Side-chain changes in a minibinder for a bacterial 4Fe-4S ferredoxin domain protein

Our target was a bacterial 4Fe-4S ferredoxin iron-sulfur binding domain-containing protein: MEQFEGPFLLVDPQRCMGCHTCELACAAAHTRAGSIIGAVLARERLHRRNRVVQVDGVKLPVQCRQCQDAPCVRVCPTGATYRTETYTAVDQARCIGCRLCMMVCPFGAIHVATTTVAGQERRAAFKCDLCVNRLGGPACVAACPTQALSLRYPQQEADRASQAAARQFLRSLASQPQLGS

Our starting design was a 92-residue minibinder: SRGEEEALEAHEKDQKEMEERLKEMVKKGLFSKKEAKKIRRKLRNYKKNSREIIKIAYEEMGITDPEEIEMIRYLSSAEQLKILKRAVKANQ

The predicted pose of the binder on its target:
């Protein structure tokens, strides 16, 4: 029996308005304060784990694709990046800050920044963790005002594709009353 | 201050870009008239809230870290403004 592929975030670029709200929600969700202003006042570091970029005049979020055979896992010298059943994780205690994962990610979805690990400041990798420990799911999805971001499951997407293909076929039959070959 | 002025100018530029983007999305039929109306109302509130947040951050709280200012520039929610106003009141 095949193993499930885990969930992933899907971006619809046609729906993105470039407001950066997803970045802020992501950063806030990974703070003790739970808000940007609260974290700033508490002197807590803020790390956006997704980024809005501009390409050909259009802004859209760059998302980790939670790759099964992930380049960021293959390149990591310490095993700090690793695949779980549901997502590709970073153990920052094992991270040495070498930036190799950042350089090989085909989506630019990993950043290296200063943080506190075991009471000491050092550089570590940051990437989307699908908010697996957050009640209510990914903060970026919840915050998007146009529903440009969604959490998708590979089996559900395959079912949608099959249904879309079937609908396309039925429409083609309706436009051709006689069955042609 | 010079930093405050720069943050307000960047905010205004961001707002213009989002308004232009929304016009294109409506023209392409990606949103119904009802949906577009709701988004436009959010953008107006975003603009007002964000400008007030930027001003309070600089003038009342002395926030000057460039990375923090960049994130504050995109803040737009009434909830964030409430948090900031409570913090200002608690310091009085």
């Amino acid at each position: 029996m095949e193993q499930f592929e885990g969930p992933f975030l899907l971006v619809d670029p046609q729906r993105c308005m470039g407001c950066h709200t997803c970045e802020l929600a992501c950063a806030a969700a990974h703070t003790r304060a739970g808000s940007i202003i609260g974290a700033v006042l508490a002197r807590e570091r803020l790390h956006r784990r997704n980024r809005v970029v501009q390409v050909d005049g259009v802004k859209l979020p760059v998302q980790c694709r939670q790759c099964q055979d992930a380049p960021c896992v293959r390149v990591c010298p310490t095993g700090a990046t690793y695949r779980t059943e549901t997502y590709t994780a970073v153990d920052q205690a094992r991270c040495i800050g070498c930036r190799l994962c950042m350089m090989v990610c085909p989506f630019g979805a990993i950043h290296v920044a200063t943080t506190t690990v075991a009471g000491q400041e050092r550089r570590a990798a940051f990437k989307c963790d699908l908010c697996v420990n957050r009640l209510g799911g990914p903060a970026c999805v919840a915050a998007c005002p146009t529903q440009a971001l969604s959490l998708r499951y590979p089996q559900q997407e395959a079912d949608r594709a099959s249904q879309a293909a079937a609908r396309q076929f039925l429409r083609s039959l309706a436009s051709q009353p006689q069955l042609g070959s | 201050s010079r930093g405050e002025e720069e943050a307000l100018e960047a905010h205004e530029k961001d707002q213009k870009e989002m308004e232009e983007r929304l016009k294109e999305m409506v023209k392409k039929g990606l949103f119904s008239k009802k949906e577009a109306k709701k988004i436009r109302r959010k953008l107006r509130n975003y603009k007002k809230n964000s400008r007030e947040i930027i001003k309070i951050a600089y003038e009342e709280m002395g926030i000057t870290d460039p990375e923090e200012i960049e994130m504050i520039r995109y803040l737009s929610s009434a909830e964030q403004l409430k948090i900031l106003k409570r913090a200002v009141k608690a310091n009085q």

The binder's first two helices faced a stretch of the target running from P13 to C19, with T146 nearby. Its third and fourth helices covered a largely hydrophobic surface formed by target L24, I36, I37, V40, L41 and L46, bordered by H20 and R48. Every structure and binding outcome here was predicted by computer, and none was measured.

1. R21→Y left the predicted stability of the complex about unchanged. In helix 1, the arginine had hydrogen-bonded to the backbone of target P13 and C16, whereas tyrosine bonded to the backbone of Q14. Both lay against target M17. A salt bridge to target K59 was lost and one to R15 appeared, so the exchanges may have balanced. The starting design remained the current lead.

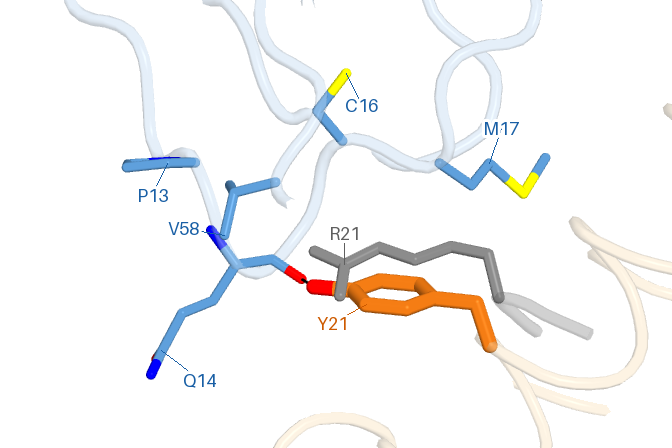
R21→Y beside target P13, Q14, C16 and M17, with the old side chain gray, the new one orange and target residues blue. The close-ups each come from a single predicted structure, whose polar contacts are dashed; the discussion ignores those that don't recur across predictions.

2. The binder carrying Q80→E far outperformed the current lead in predicted binding. The glutamine, in helix 4, had touched target I37 and bonded to its backbone. Glutamate bonded to the backbone of both I36 and I37 and rested against S35 as well. These residues lie where a target helix begins, and the exposed backbone NH groups at such a spot probably welcomed a negative charge. This mutant became the current lead.

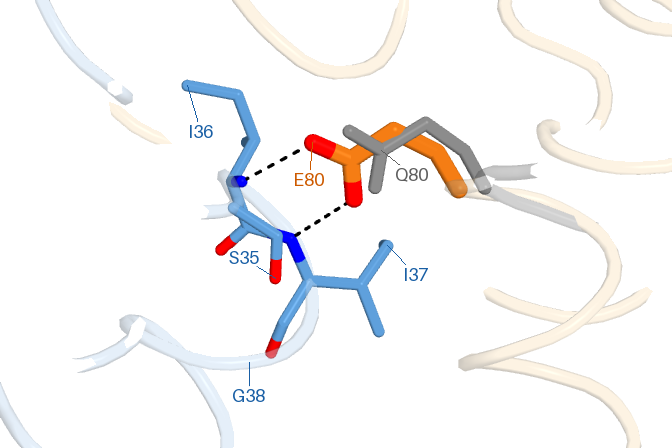
Q80→E beside target S35, I36, I37 and G38.

3. When M71→E was made, the binder was predicted to bind far worse. From helix 3, methionine had nestled among target L24, A27, I36, L46 and R48. The mutant could not be placed reliably, so its contacts were unknown, but burying a charge in these mostly nonpolar surroundings was a likely cost. The mutation was dropped.

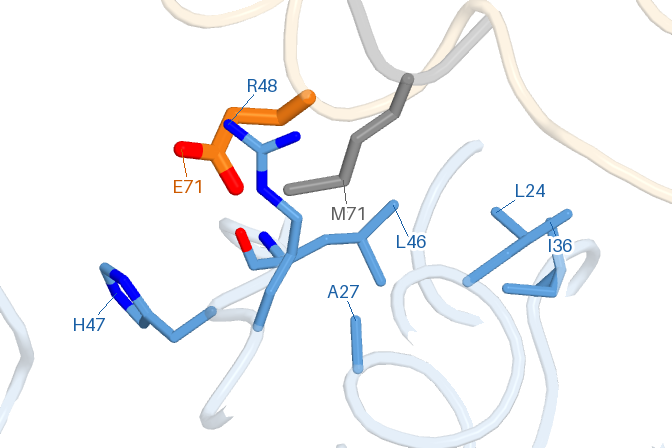
M71→E beside target L24, A27, I36, L46 and R48.

4. As for K42→H/I72→F, predicted binding improved. In helix 2, lysine had only grazed target P145, while histidine sat against it and hydrogen-bonded to target T21. In helix 3, isoleucine had scarcely reached target I37, while the larger phenylalanine covered I36, I37 and V40. Either mutation could have contributed, and both passed into the current lead.

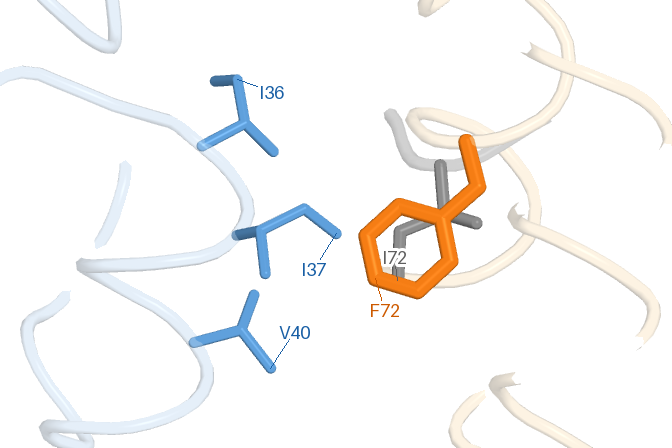
I72→F beside target I36, I37 and V40.

5. The F72→V mutant, modelled with the target, appeared to be a weaker binder. Valine made no lasting contact where the ring had spanned target I36, I37 and V40, presumably because it was too short to reach this hydrophobic patch. The current lead kept F72.

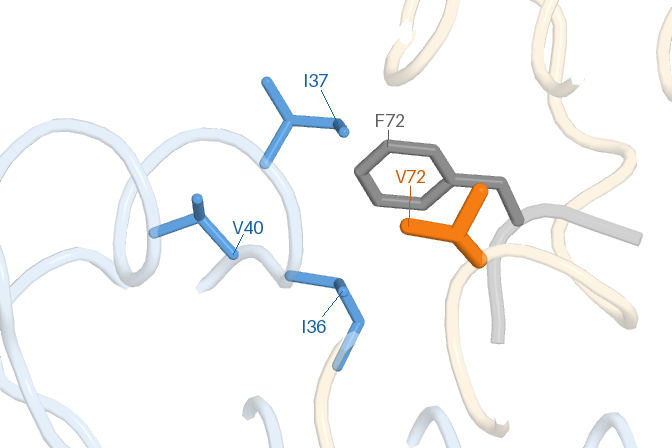
F72→V beside target I36, I37 and V40.

6. Y46→M was predicted to stabilize the complex. The tyrosine, in helix 2, had no consistent contact with the target, and methionine only brushed target C19 and T21, while binder M18 lost its contact with target M17. A flexible side chain may have fitted more easily, but the contacts did not clearly explain the gain. M46 joined the current lead.

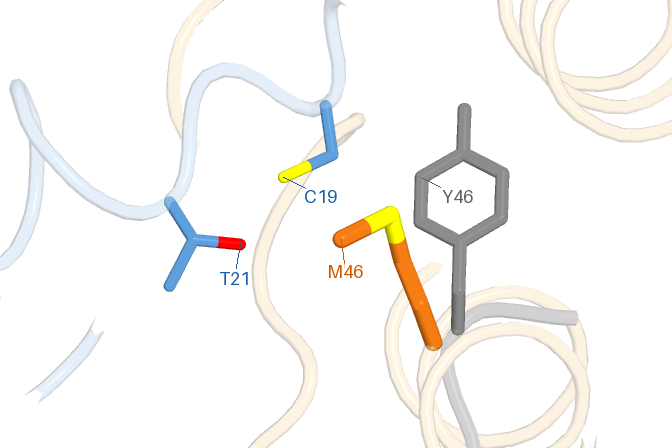
Y46→M beside target C19 and T21.

7. The binder carrying E70→L/E80→S underperformed the current lead in predicted binding. Leucine in helix 3 gave up the glutamate's salt bridge to target R48, although binder E67 formed one instead. Serine lost the backbone hydrogen bonds to target I36 and I37 and hardly reached I37 at all. That loss was a plausible cause, but the two effects could not be separated. Neither mutation was kept.

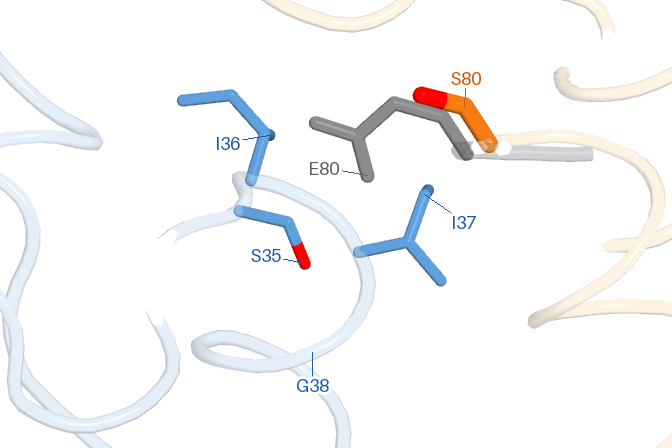
E80→S beside target S35, I36, I37 and G38.

8. With E68→Y, the binder was expected to bind about equally well. Glutamate and tyrosine both leaned on target V40 from helix 3, and the ring found no additional partner. The current lead stayed as it was.

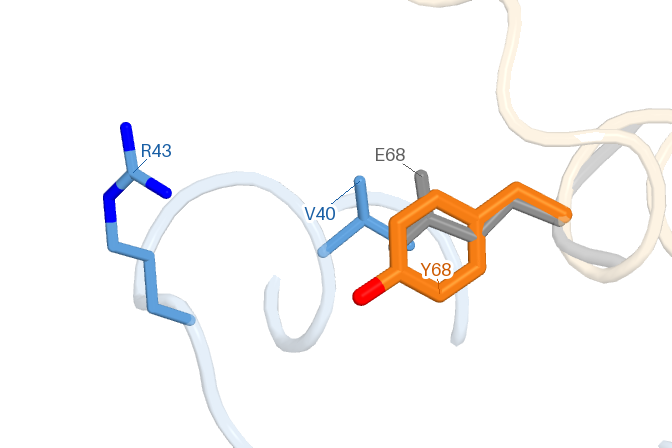
E68→Y beside target V40 and R43.

9. In the case of M71→V/E80→K, predicted binding suffered greatly. Valine still touched target L24, L46 and R48, but lysine lost the glutamate's hold on target S35, I36 and I37, and the binder shifted on the target. A positive charge would be expected to suit the start of that helix poorly, though the smaller valine may also have filled its pocket less well. Both mutations were set aside.

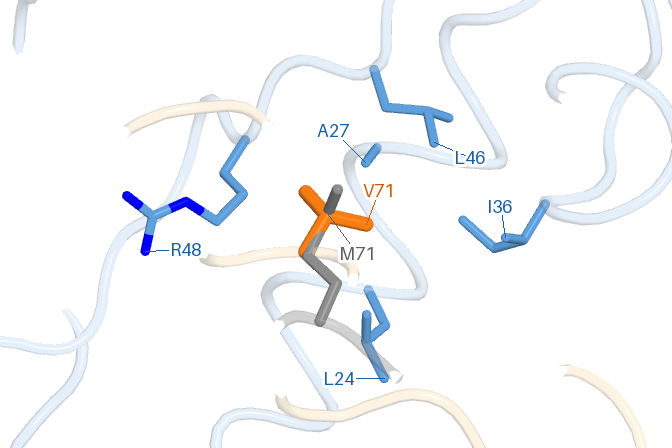
M71→V beside target L24, A27, I36, L46 and R48.

10. Modelled in the complex, the E80→D mutant seemed much the same as a binder. Aspartate made less packing contact than glutamate but preserved the hydrogen bonds to the backbone of target I36 and I37. This suggested that the carboxylate mattered more than the length of the chain carrying it. The current lead retained E80.

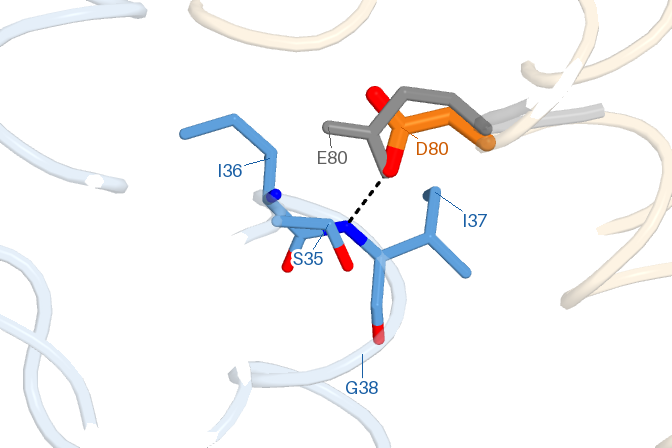
E80→D beside target S35, I36, I37 and G38.

11. Y74→L strongly destabilized the predicted complex. The tyrosine, in helix 3, had lain against target H20, and leucine touched both H20 and L24. Elsewhere, some contacts formed and others vanished, among them the hydrogen bond from binder H42 to target T21. A flat aromatic ring may have suited the target histidine better, though the contacts alone did not account for so large a drop. Y74 stayed in the binder.

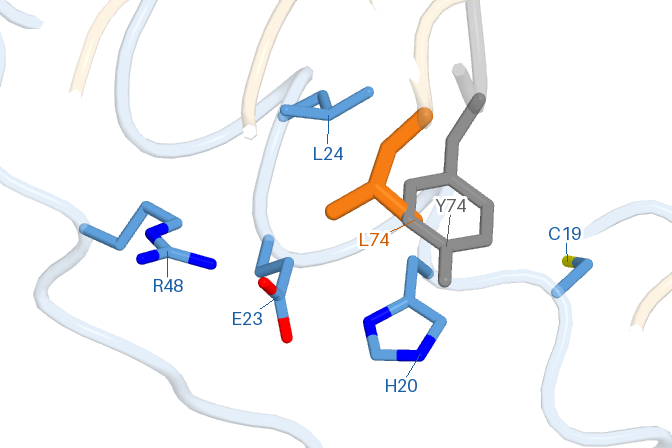
Y74→L beside target C19, H20, E23, L24 and R48.

12. The binder carrying M61→D/Y74→N fell far short of the current lead in predicted binding. In helix 2, methionine had lightly touched target L41, and aspartate made no stable contact. Asparagine still met target H20, but binder I63 and E68 both came away from target V40. The result again fitted a need for a ring at binder position 74, although the new charge at 61 could have shared the blame. Neither mutation went forward.

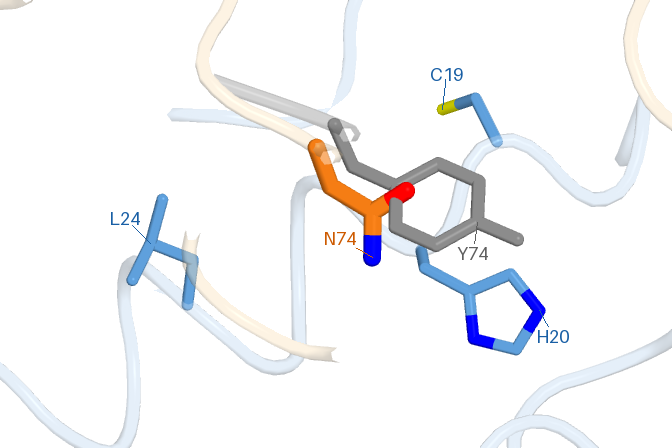
Y74→N beside target C19, H20 and L24.

13. When F31→Y/L75→M was introduced, the binder was predicted to bind about as well as before. Both positions lay in binder loops. Tyrosine kept the ring's contacts with target R15 and T146 and added a hydrogen bond to the T146 backbone, while methionine covered target L24, I36 and I37 just as leucine had. The extra bonding brought the pair no evident advantage, and the current lead stood.

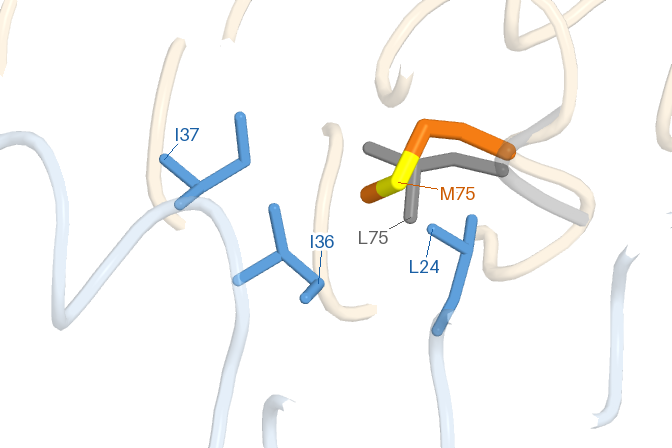
L75→M beside target L24, I36 and I37.

14. As for F72→I, predicted binding suffered. Restoring the original isoleucine exchanged coverage of target I36, I37 and V40 for a glancing contact with I37, and binder H42 lost its hydrogen bond to target T21. Because the histidine itself was still present, this mutant supported a contribution from phenylalanine in its own right. F72 was kept.

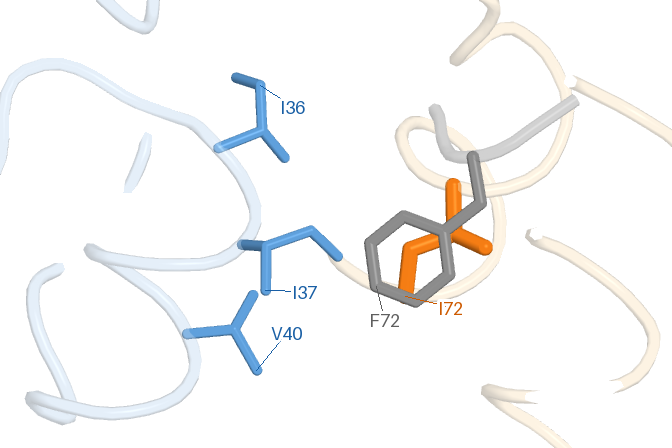
F72→I beside target I36, I37 and V40.

15. The modelled E70→Q mutant looked about equal to the current lead as a binder. Glutamate had formed a salt bridge with target R48 while sitting near the like charge of target E23. Glutamine hydrogen-bonded to R48 instead, perhaps giving up attraction and repulsion in similar measure. It was not adopted.

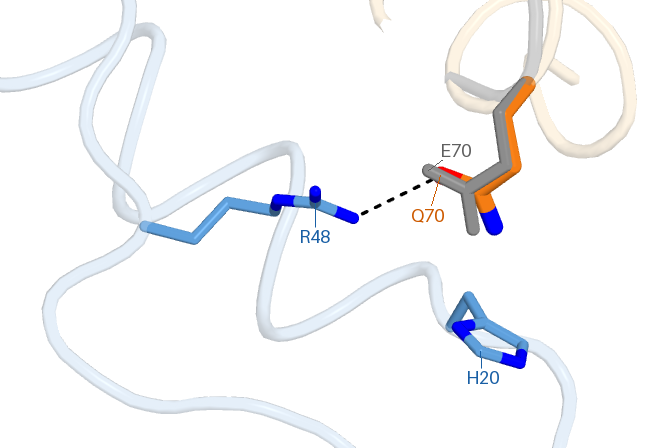
E70→Q beside target H20 and R48.

The best design overall was mutant 6, which carried K42→H/Y46→M/I72→F/Q80→E. Its interface was modelled with confidence, and it was predicted to bind far better than the starting design.

Its sequence was: SRGEEEALEAHEKDQKEMEERLKEMVKKGLFSKKEAKKIRRHLRNMKKNSREIIKIAYEEMGITDPEEIEMFRYLSSAEELKILKRAVKANQ

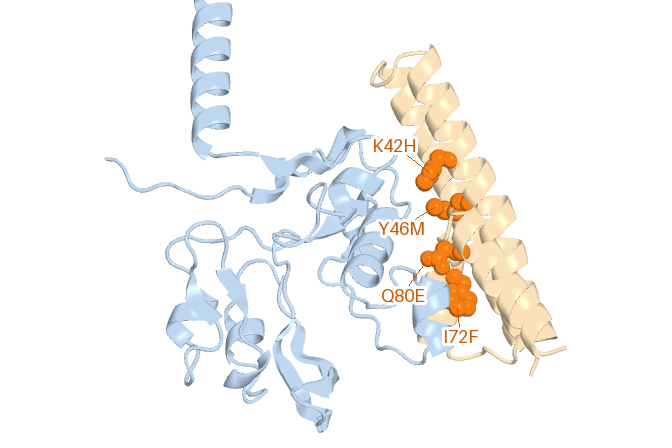
The whole final complex, with the target pale blue, the binder pale orange and the side chains that differ from the start as orange spheres.

So what did this target want from a binder? The predictions favored an acid at binder position 80, either glutamate or aspartate, bonded to the backbone of target I36 and I37. Along helix 3, they favored methionine at 71 against target L24 and L46, phenylalanine at 72 across target I36, I37 and V40, and tyrosine at 74 against target H20. In helix 2, they preferred methionine to tyrosine at 46, while histidine at 42 reached target T21 and P145 but was never tested alone. Binder positions 21, 31, 68 and 75 tolerated the replacements tried, and 70 accepted glutamine.

The predictions argued against an acid at binder position 71, a smaller branched side chain at 72, and loss of the ring at 74. Serine and lysine at 80 also looked best avoided, although each was seen only alongside another mutation.